Side-chain swaps in a minibinder against MobC

The binder covered a long, mostly helical surface of the bacterial plasmid mobilization relaxosome protein MobC. Isoleucines and leucines lined the middle of this surface, aromatic residues clustered toward one end, and charged side chains, many of them acidic, bordered it. The 88-residue minibinder lay against it mainly through its first and third helices.

Target sequence: MRKSEKKKQVIKRDRYLKIRVTEEELEAFKRKFKNSGMRTFSGFVRAMIFEGYIVHFNEEELREIYHLVANISNNISQIILHVSRDDDSFDSDIAEIKEKMAQIWQPLNFFTCKVLQLRH

Starting binder: SQRARRRKLLEAFEILEEAIQEVKDNLYSPASDEEAEEVLRKSARAQELLEELLRVPDSPEQVVAREALRALRALHRLMKRLYEQSRQ

This is the structural model for those sequences.
Amino acid sequence: MRKSEKKKQVIKRDRYLKIRVTEEELEAFKRKFKNSGMRTFSGFVRAMIFEGYIVHFNEEELREIYHLVANISNNISQIILHVSRDDDSFDSDIAEIKEKMAQIWQPLNFFTCKVLQLRH
Amino acid sequence: SQRARRRKLLEAFEILEEAIQEVKDNLYSPASDEEAEEVLRKSARAQELLEELLRVPDSPEQVVAREALRALRALHRLMKRLYEQSRQ
């Protein structure tokens, strides 16, 4: 029995997949593509689908992180109150800390809400 | 000094924010080995800063640092689990 076969094949990609994404999701996809070192976005997507994984989130882990960050937010007021007692004007360091905290909340709220909504 | 403690807390918060962004990015694809190593390095630095703040008793930074350290550890456990899942 000889091997028949294998002649070159022309790969024809004439079908499309359309996925609606948010701007934030698109930027995340672009960042992962850039870090992958792959030459084309289409090749990157095919590799992720064929070799990728489906992430299973532990809902309790996410809730734990959410509550811990909420506690940080609540306790930042202790730092602010301490500065006010010293009669000092609002310190730029305190403003910076509050801004960073808001920057932490934005992605965390999006992530947590999306995962919890998918469960319910 | 009080200002020095606040600068340490800010640096730890910057690392925490970066770690949360990495988790969010990893919803769509797993971290590379290089990305995972960088997160571990930054997490170790943030832990060091927060532990320094914990050594200052009765400061408002201590209370915040305790919760931040717990959050960092929980986030680190999540990132490790996601990374290990990606290798199955």
């Amino acid at each position: 029995m000889r091997k028949s076969e294998k002649k070159k094949q022309v790969i024809k990609r004439d079908r499309y997949l359309k996925i609606r994404v948010t701007e934030e999701e698109l930027e995340a996809f672009k960042r992962k593509f850039k870090n992958s070192g792959m030459r084309t976005f289409s090749g990157f997507v095919r590799a992720m689908i064929f070799e990728g994984y489906i992430v299973h989130f532990n809902e309790e882990e996410l809730r734990e992180i959410y509550h811990l960050v909420a506690n940080i937010s609540n306790n930042i007021s202790q730092i602010i109150l301490h500065v006010s007692r010293d009669d000092d004007s609002f310190d730029s360091d305190i403003a910076e800390i509050k801004e960073k905290m808001a920057q932490i909340w934005q992605p965390l709220n999006f992530f947590t809400c999306k995962v919890l909504q998918l469960r319910h | 000094s009080q200002r020095a403690r606040r600068r340490k807390l800010l640096e730890a918060f910057e690392i925490l924010e970066e770690a949360i962004q990495e988790v969010k990015d990893n919803l769509y694809s797993p971290a590379s080995d290089e990305e995972a190593e960088e997160v571990l390095r930054k997490s170790a630095r943030a832990q060091e800063l927060l532990e320094e703040l914990l050594r200052v008793p009765d400061s408002p930074e201590q209370v915040v640092a305790r919760e931040a350290l717990r959050a960092l550890r929980a986030l680190h456990r999540l990132m490790k689990r996601l990374y290990e899942q990606s290798r199955q």

All structures were predicted, and every verdict on binding came from scoring those computed interfaces, not from measurement. Each mutant was built on the reference, meaning the best design so far, initially the starting binder. Swapped residues always belong to the binder.

The first mutant combined Pro30→Asp, Pro60→Tyr, Ala71→Asn and Arg81→His. The loop prolines had rested on target Tyr53 and around target Ile79, respectively. In helix 3, Ala71 had touched target Leu68, and Arg81 had paired with target Glu61. For predicted binding, the combination was severely detrimental. No reliable complex emerged, so the damage could not be traced to any one swap.

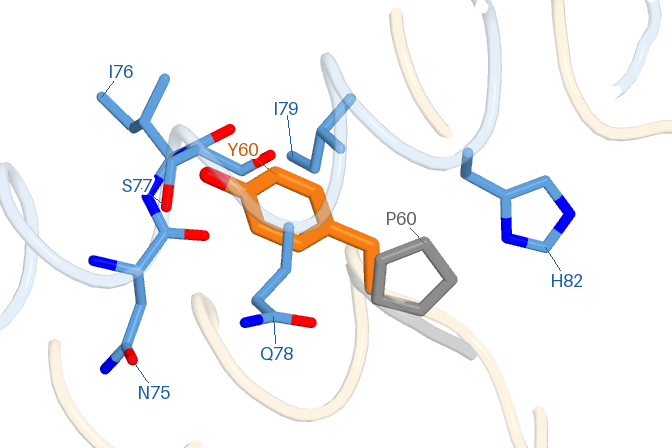
Pro60→Tyr overlaid on the earlier pose near target Gln78, Ile79 and His82, with the old side chain gray, the new one orange and target residues blue. Each close-up shows one of several predicted models, with close polar atoms joined by dashes; only those that persist from model to model count as bonds in the text.

Next came Arg7→His, Leu10→Asp, Lys24→Val and Ala68→Met. Along helix 1, Arg7 had formed salt bridges with target Asp93 and Glu96, Leu10 had met target Glu96 and Ile97, and Lys24 had reached target Glu24, Pro107 and Phe110. Ala68 had faced target Ile72. These swaps appeared to leave predicted affinity far lower. The binder could not be placed with confidence, perhaps because an aspartate now faced an acidic patch while a neighbouring arginine was gone.

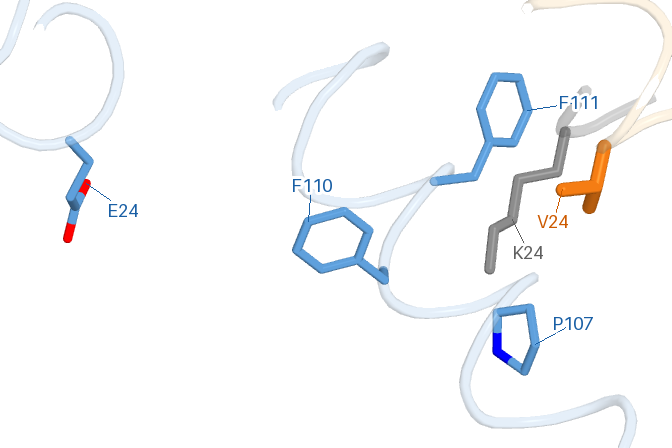
Lys24→Val beside target Glu24, Pro107, Phe110 and Phe111.

Asn26→Arg replaced a residue late in helix 1 that had hydrogen-bonded to target Lys32. Scored against the target, it showed essentially no change in predicted affinity and was not kept. The arginine bonded to target Tyr53 through its backbone, an interaction that probably asks little of the side chain.

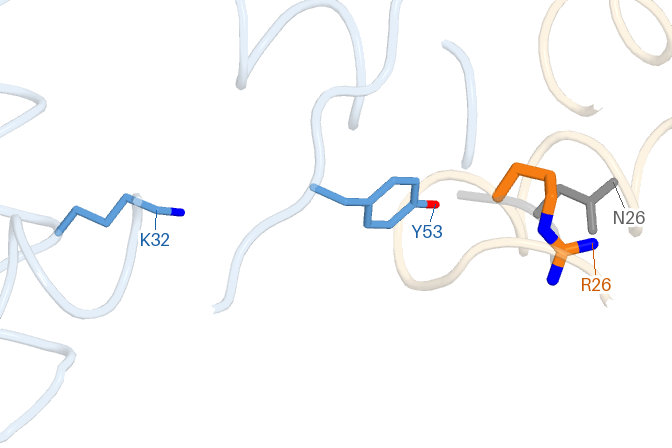
Asn26→Arg with target Lys32 and Tyr53.

Glu35→Met, Glu67→His, Arg77→Tyr and Leu82→Lys were tried together. Glu35 in helix 2 and Arg77 in helix 3 had paired with target Lys32 and Glu64, while Glu67 and Leu82 had leaned on target Asn71 and Phe57. This sequence was predicted to bind far more loosely. It gave no trustworthy pose; removing two salt bridges and putting a charge against a phenylalanine may both have contributed.

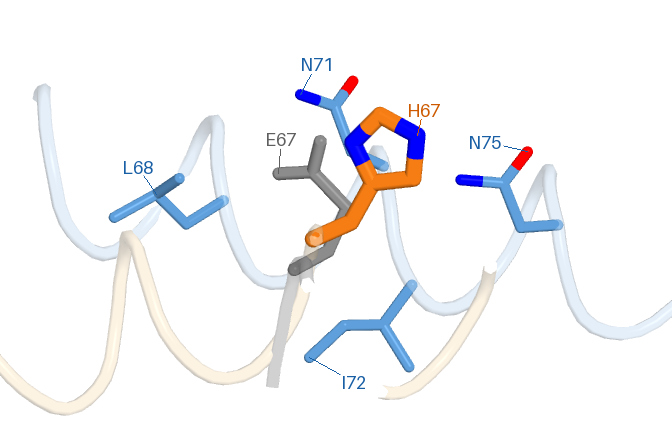
Glu67→His overlaid on the earlier pose near target Leu68, Asn71, Ile72 and Asn75.

Phe13→Leu altered the middle of helix 1, where the ring had touched target Ile72, Ile76, Lys100 and Ile104. On evaluation, the swap helped predicted binding, and the mutant became the reference. Leucine settled against target Met101 and Ile104, while target Lys100 gained packing from binder Leu10 and a salt bridge from binder Glu17. The smaller hydrophobic side chain probably let the helix seat more comfortably.

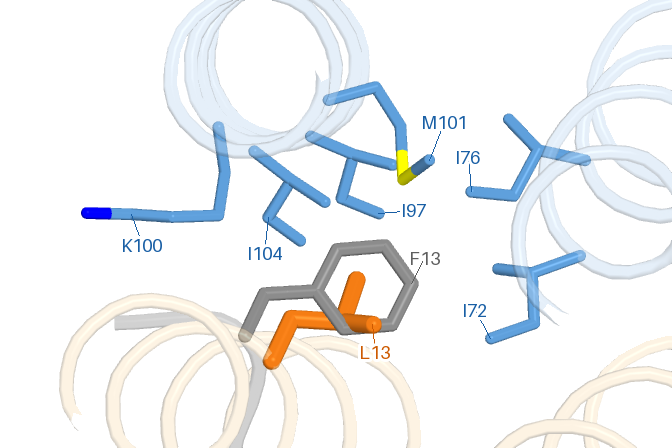
Phe13→Leu among target Ile72, Ile76, Lys100, Met101 and Ile104.

The following mutant carried Leu13→Phe, Lys24→Ser and Pro60→Glu. Leu13 had contacted target Met101 and Ile104, Lys24 had lain across target Pro107, Phe110 and Phe111, and Pro60 had met target Ile79 and His82. There was reason to expect weaker binding. The ring returned to target Ile72 and Ile76, serine kept only target Phe111, and several helix 3 contacts disappeared. Undoing the leucine swap probably explained at least part of the decline.

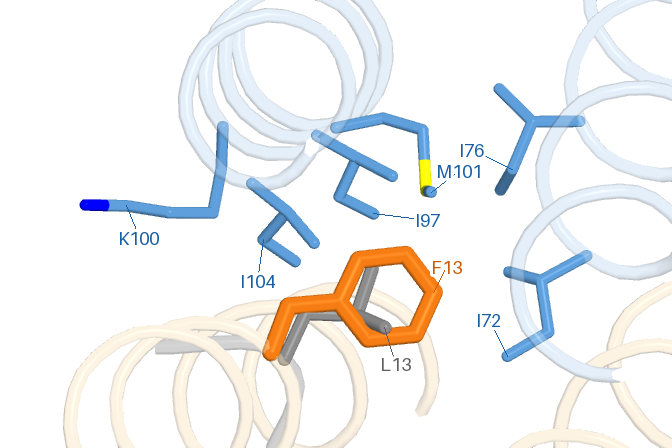
Leu13→Phe near target Ile72, Ile76, Ile97 and Lys100, with the old binder overlaid on the new pose.

Leu9→Phe, Leu13→Asp, Val23→Trp and Val64→Gln changed four hydrophobic residues. Leu9 had grazed target Ile79, Leu13 had sat on target Met101 and Ile104, Val23 on target Phe111, and Val64 on target Asn75, Ile76 and Ile79. For modelled binding, the set was highly detrimental. No dependable arrangement was found. Burying a charge at position 13 was a plausible cause, though it was not tested alone.

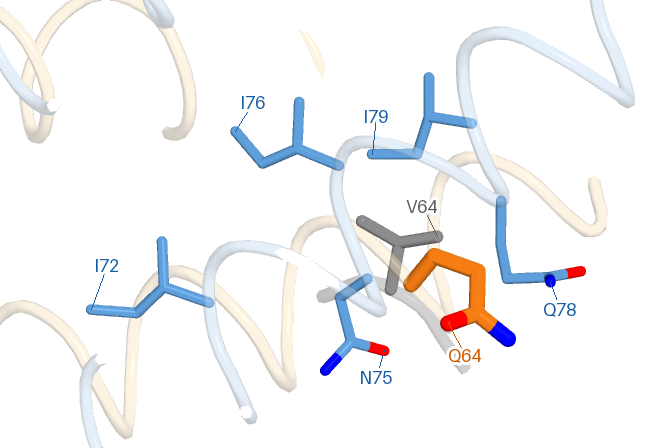
Val64→Gln near target Ile72, Asn75, Ile76 and Ile79.

Glu17→Tyr, Val23→Trp and Pro60→Tyr introduced three aromatic residues. Glu17 had paired with target Lys100, Val23 had touched target Phe111, and Pro60 had adjoined target Ile79 and His82. The trio seemed to leave computed affinity lower. Tyr17 additionally reached target Pro107, and Trp23 target Leu62 and Ile65, but position 17 lost its salt bridge, and binder Ile20 and Leu78 came away from target Leu108 and Phe57. The extra bulk may have displaced existing packing.

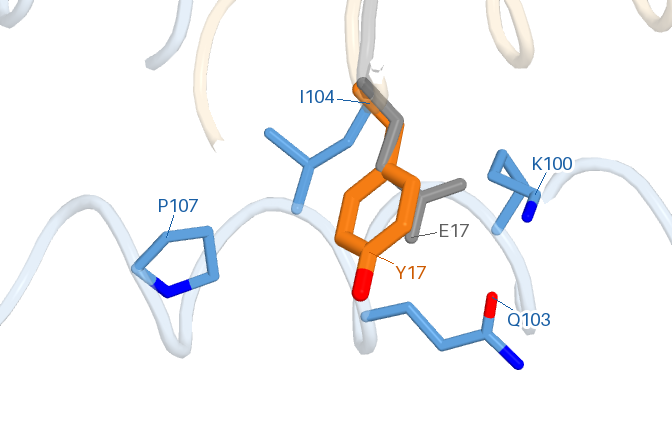
Glu17→Tyr beside target Lys100, Gln103, Ile104 and Pro107, with the old binder overlaid on the new pose.

Another mutant joined Glu14→Leu, Pro30→Ala, Leu78→Val and Arg81→Gln. The first three residues had touched target Lys100, Tyr53 and Phe57, respectively, and Arg81 had engaged the target's Glu61 and His56 backbone. Scoring against the target indicated a large loss in predicted affinity. The pose was too uncertain to interpret, although glutamine could not have preserved the arginine's salt bridge.

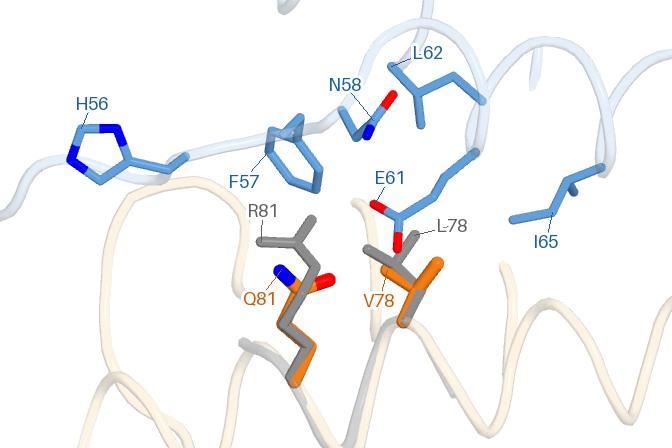
Leu78→Val and Arg81→Gln overlaid on the earlier pose near target His56, Phe57 and Glu61.

Glu17→Asp, Leu75→Lys, Leu78→Val and Leu82→Pro followed. Glu17 had bridged to target Lys100, Leu75 had covered target Ile65, and the other two leucines had shared target Phe57. The resulting sequence was modelled as binding much more loosely, with no convincing placement. Proline may have disrupted helix 3, and lysine would be a poor partner for an isoleucine.

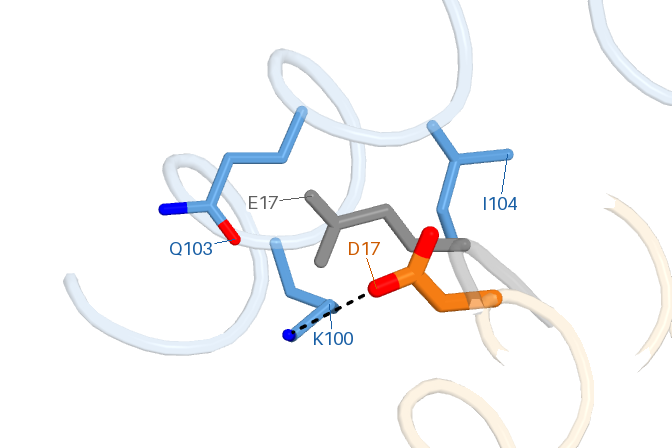
Glu17→Asp with target Lys100, Gln103 and Ile104.

Arg3→Tyr, Leu10→Asn and Leu75→Ser involved both contacting helices. Arg3 had paired with target Asp93, Leu10 had nestled among target Glu96, Ile97 and Lys100, and Leu75 had met target Ile65. When evaluated, the swaps badly hurt predicted binding. No contacts could be assigned reliably, but trading two interface leucines for small polar residues probably sacrificed hydrophobic burial.

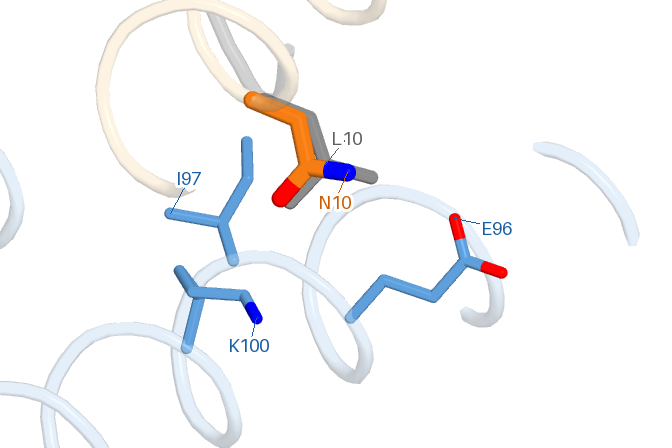
Leu10→Asn overlaid on the earlier pose beside target Glu96, Ile97 and Lys100.

Leu13→Phe was then combined with Pro60→Ala and Gln85→Glu. Leu13 had rested on target Met101 and Ile104, Pro60 on target Ile79 and His82, and Gln85 had only brushed target His56. The prediction gave reason to expect weaker binding. Phenylalanine resumed its starting contacts, alanine retained only target Ile79, and Glu85 stayed peripheral. This fitted a preference for leucine at position 13, though the loop swap could also have mattered.

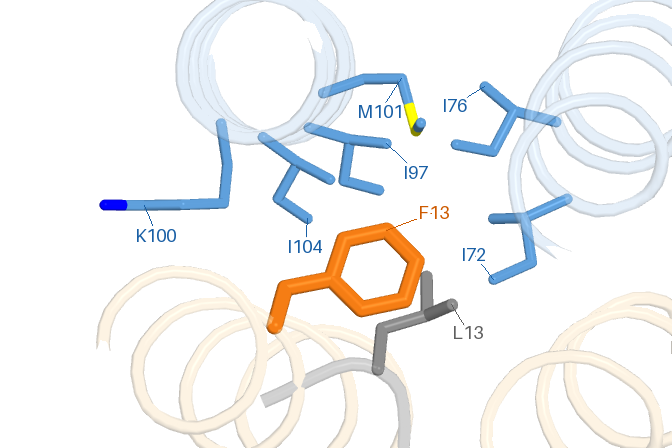
Leu13→Phe among target Ile72, Ile76, Lys100 and Ile104.

Glu67→Asp shortened a helix 3 side chain that had lain against target Asn71. For predicted binding, the swap was about neutral, and the reference stood. Aspartate touched target Leu68 and Ile72 instead, while binder Val64 lost target Ile79, suggesting an even exchange of contacts.

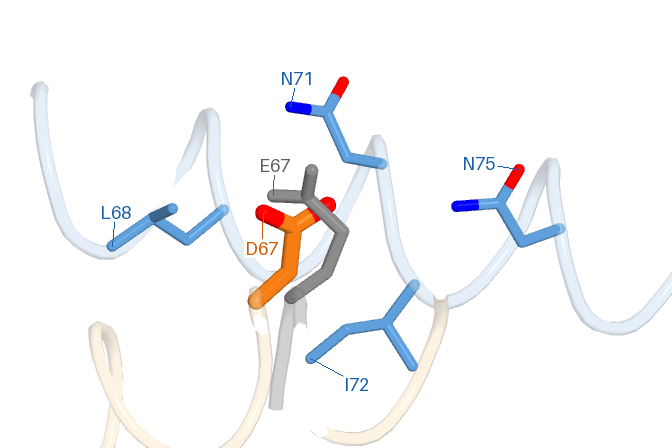
Glu67→Asp near target Leu68, Asn71, Ile72 and Asn75.

Ala71→Gly removed the methyl group that had pressed on target Leu68. It appeared to leave modelled affinity far lower. Glycine scarcely reached that leucine, and binder Ile20, Ala68 and Leu82 lost their contacts with target Leu108, Ile72 and Phe57. Alanine probably both filled a small space and steadied helix 3, which would explain why the effects spread so far.

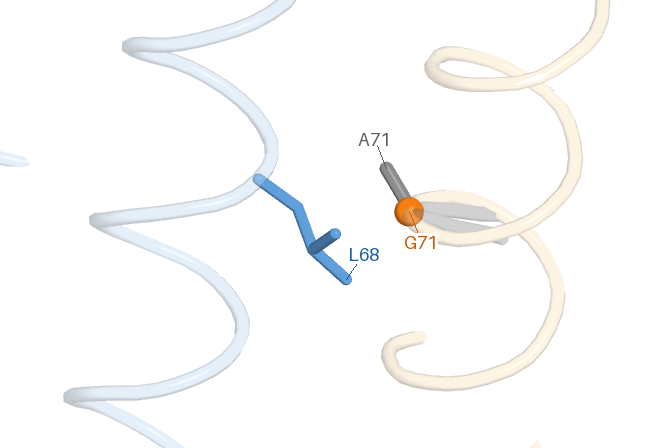
Ala71→Gly opposite target Leu68, with the old binder overlaid on the new pose.

Gln2→Pro and Gln21→Arg were tried with Glu67→Asp. Gln2 had lacked a consistent partner, Gln21 had touched target Pro107, and Glu67 target Asn71. Scored against the target, the mutant showed a gain in predicted affinity, and all three swaps entered the reference. Pro2 met target Asp86, Arg21 hydrogen-bonded to the backbone of target Gln103, and binder Arg6 gained salt bridges to target Asp86 and Asp93. Asp67 again touched target Leu68 and Ile72. Since it had been neutral alone, the gain probably required one or both helix 1 swaps.

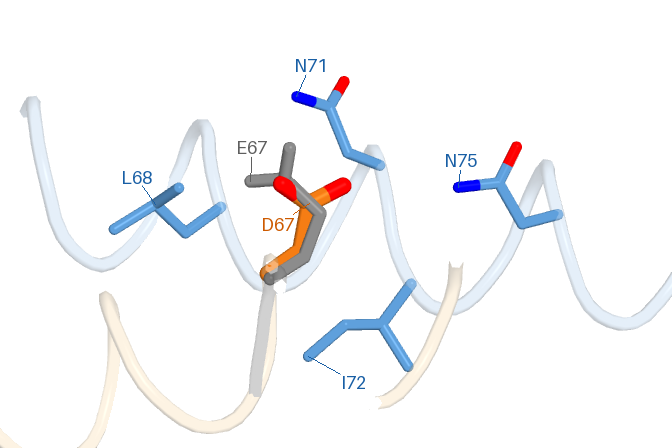
Glu67→Asp beside target Leu68, Asn71 and Ile72, with the old binder overlaid on the new pose.

The next mutant held Glu14→Asp, Val64→Ile and Met79→Leu. Glu14 had contacted target Lys100, Val64 target Asn75 and Ile76, and Met79 had made no lasting target contact. This sequence was predicted to bind with roughly unchanged tightness and was set aside. Asp14 paired with target Lys100, Ile64 spanned target Ile72, Ile76 and Ile79, and Leu79 remained uninvolved. Loss of the bridge from binder Arg77 to target Glu64 may have offset the additions.

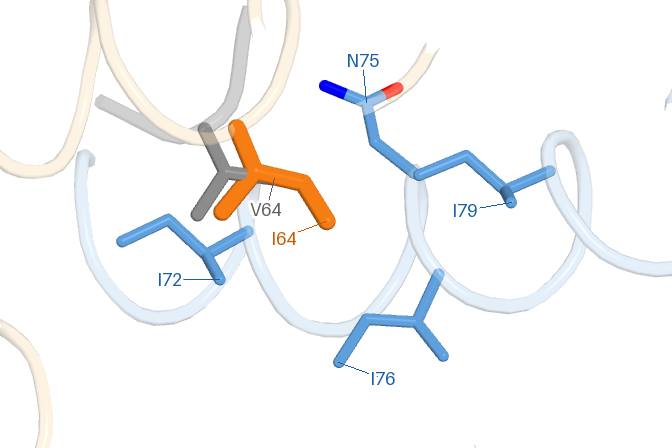
Val64→Ile with target Ile72, Asn75, Ile76 and Ile79.

Asn26→Ser, Val64→Ile, Ala74→Ile and Leu78→Met came as a set. The backbone of Asn26 had bonded to target Tyr53, Val64 had touched target Asn75 and Ile76, Ala74 had met target Ile65, and Leu78 had only skimmed target Glu61, Leu62 and Ile65. On evaluation, the set helped predicted binding and was carried forward. Ser26 kept the backbone bond, Ile64 added target Ile72, Ile74 added target Glu61 and Glu64, and Met78 reached target Phe57, Glu61, Leu62 and Phe111. Binder Arg77 switched from target Glu64 to Glu61. Fuller packing along helix 3 was the likely reason, but no single swap could be credited.

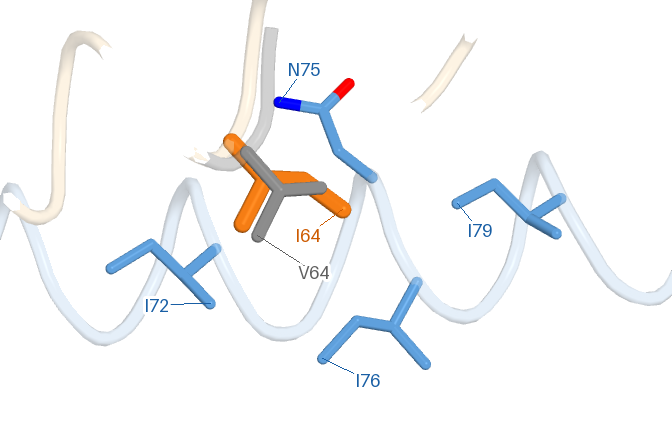
Val64→Ile against target Ile72, Asn75, Ile76 and Ile79.

That mutant was the best design overall, with predicted binding far better than the start's. It carried Gln2→Pro, Phe13→Leu, Gln21→Arg, Asn26→Ser, Val64→Ile, Glu67→Asp, Ala74→Ile and Leu78→Met.

Final binder: SPRARRRKLLEALEILEEAIREVKDSLYSPASDEEAEEVLRKSARAQELLEELLRVPDSPEQVIARDALRALRILHRMMKRLYEQSRQ

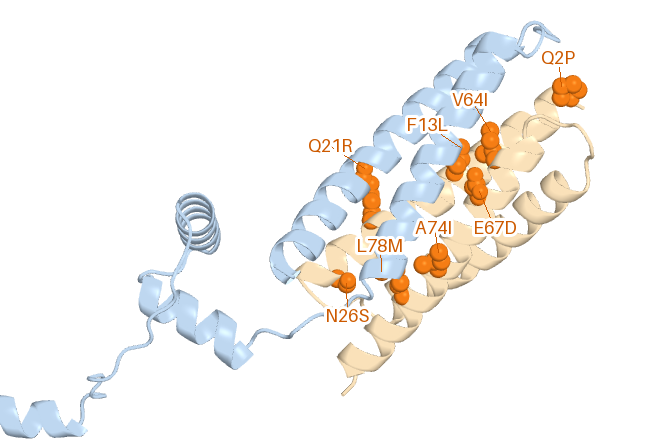
The whole final complex, with the target pale blue, the binder pale orange and side chains that differ from the start as orange spheres.

The predictions favored two helices presenting well-fitted hydrophobic side chains to MobC. Single swaps gave the clearest evidence: leucine over phenylalanine at binder position 13, against target Met101 and Ile104, and alanine over glycine at 71, against target Leu68. Grouped swaps supported, less directly, leucines at binder positions 10, 75 and 82, isoleucines at 64 and 74, and a flexible methionine at 78 reaching target Phe57 and Phe111.

Around that core, the favored designs matched the target's charges. Binder arginines at 3, 6 and 7 faced the acidic patch around target Asp93, those at 77 and 81 met target Glu61, and binder Glu17 paired with target Lys100. Binder positions 26 and 67 tolerated some change. The predictions disfavored glycine at 71 and combinations that put charged or polar residues into the hydrophobic core, removed the flanking arginines, placed proline within helix 3, or crowded the interface with large aromatic rings.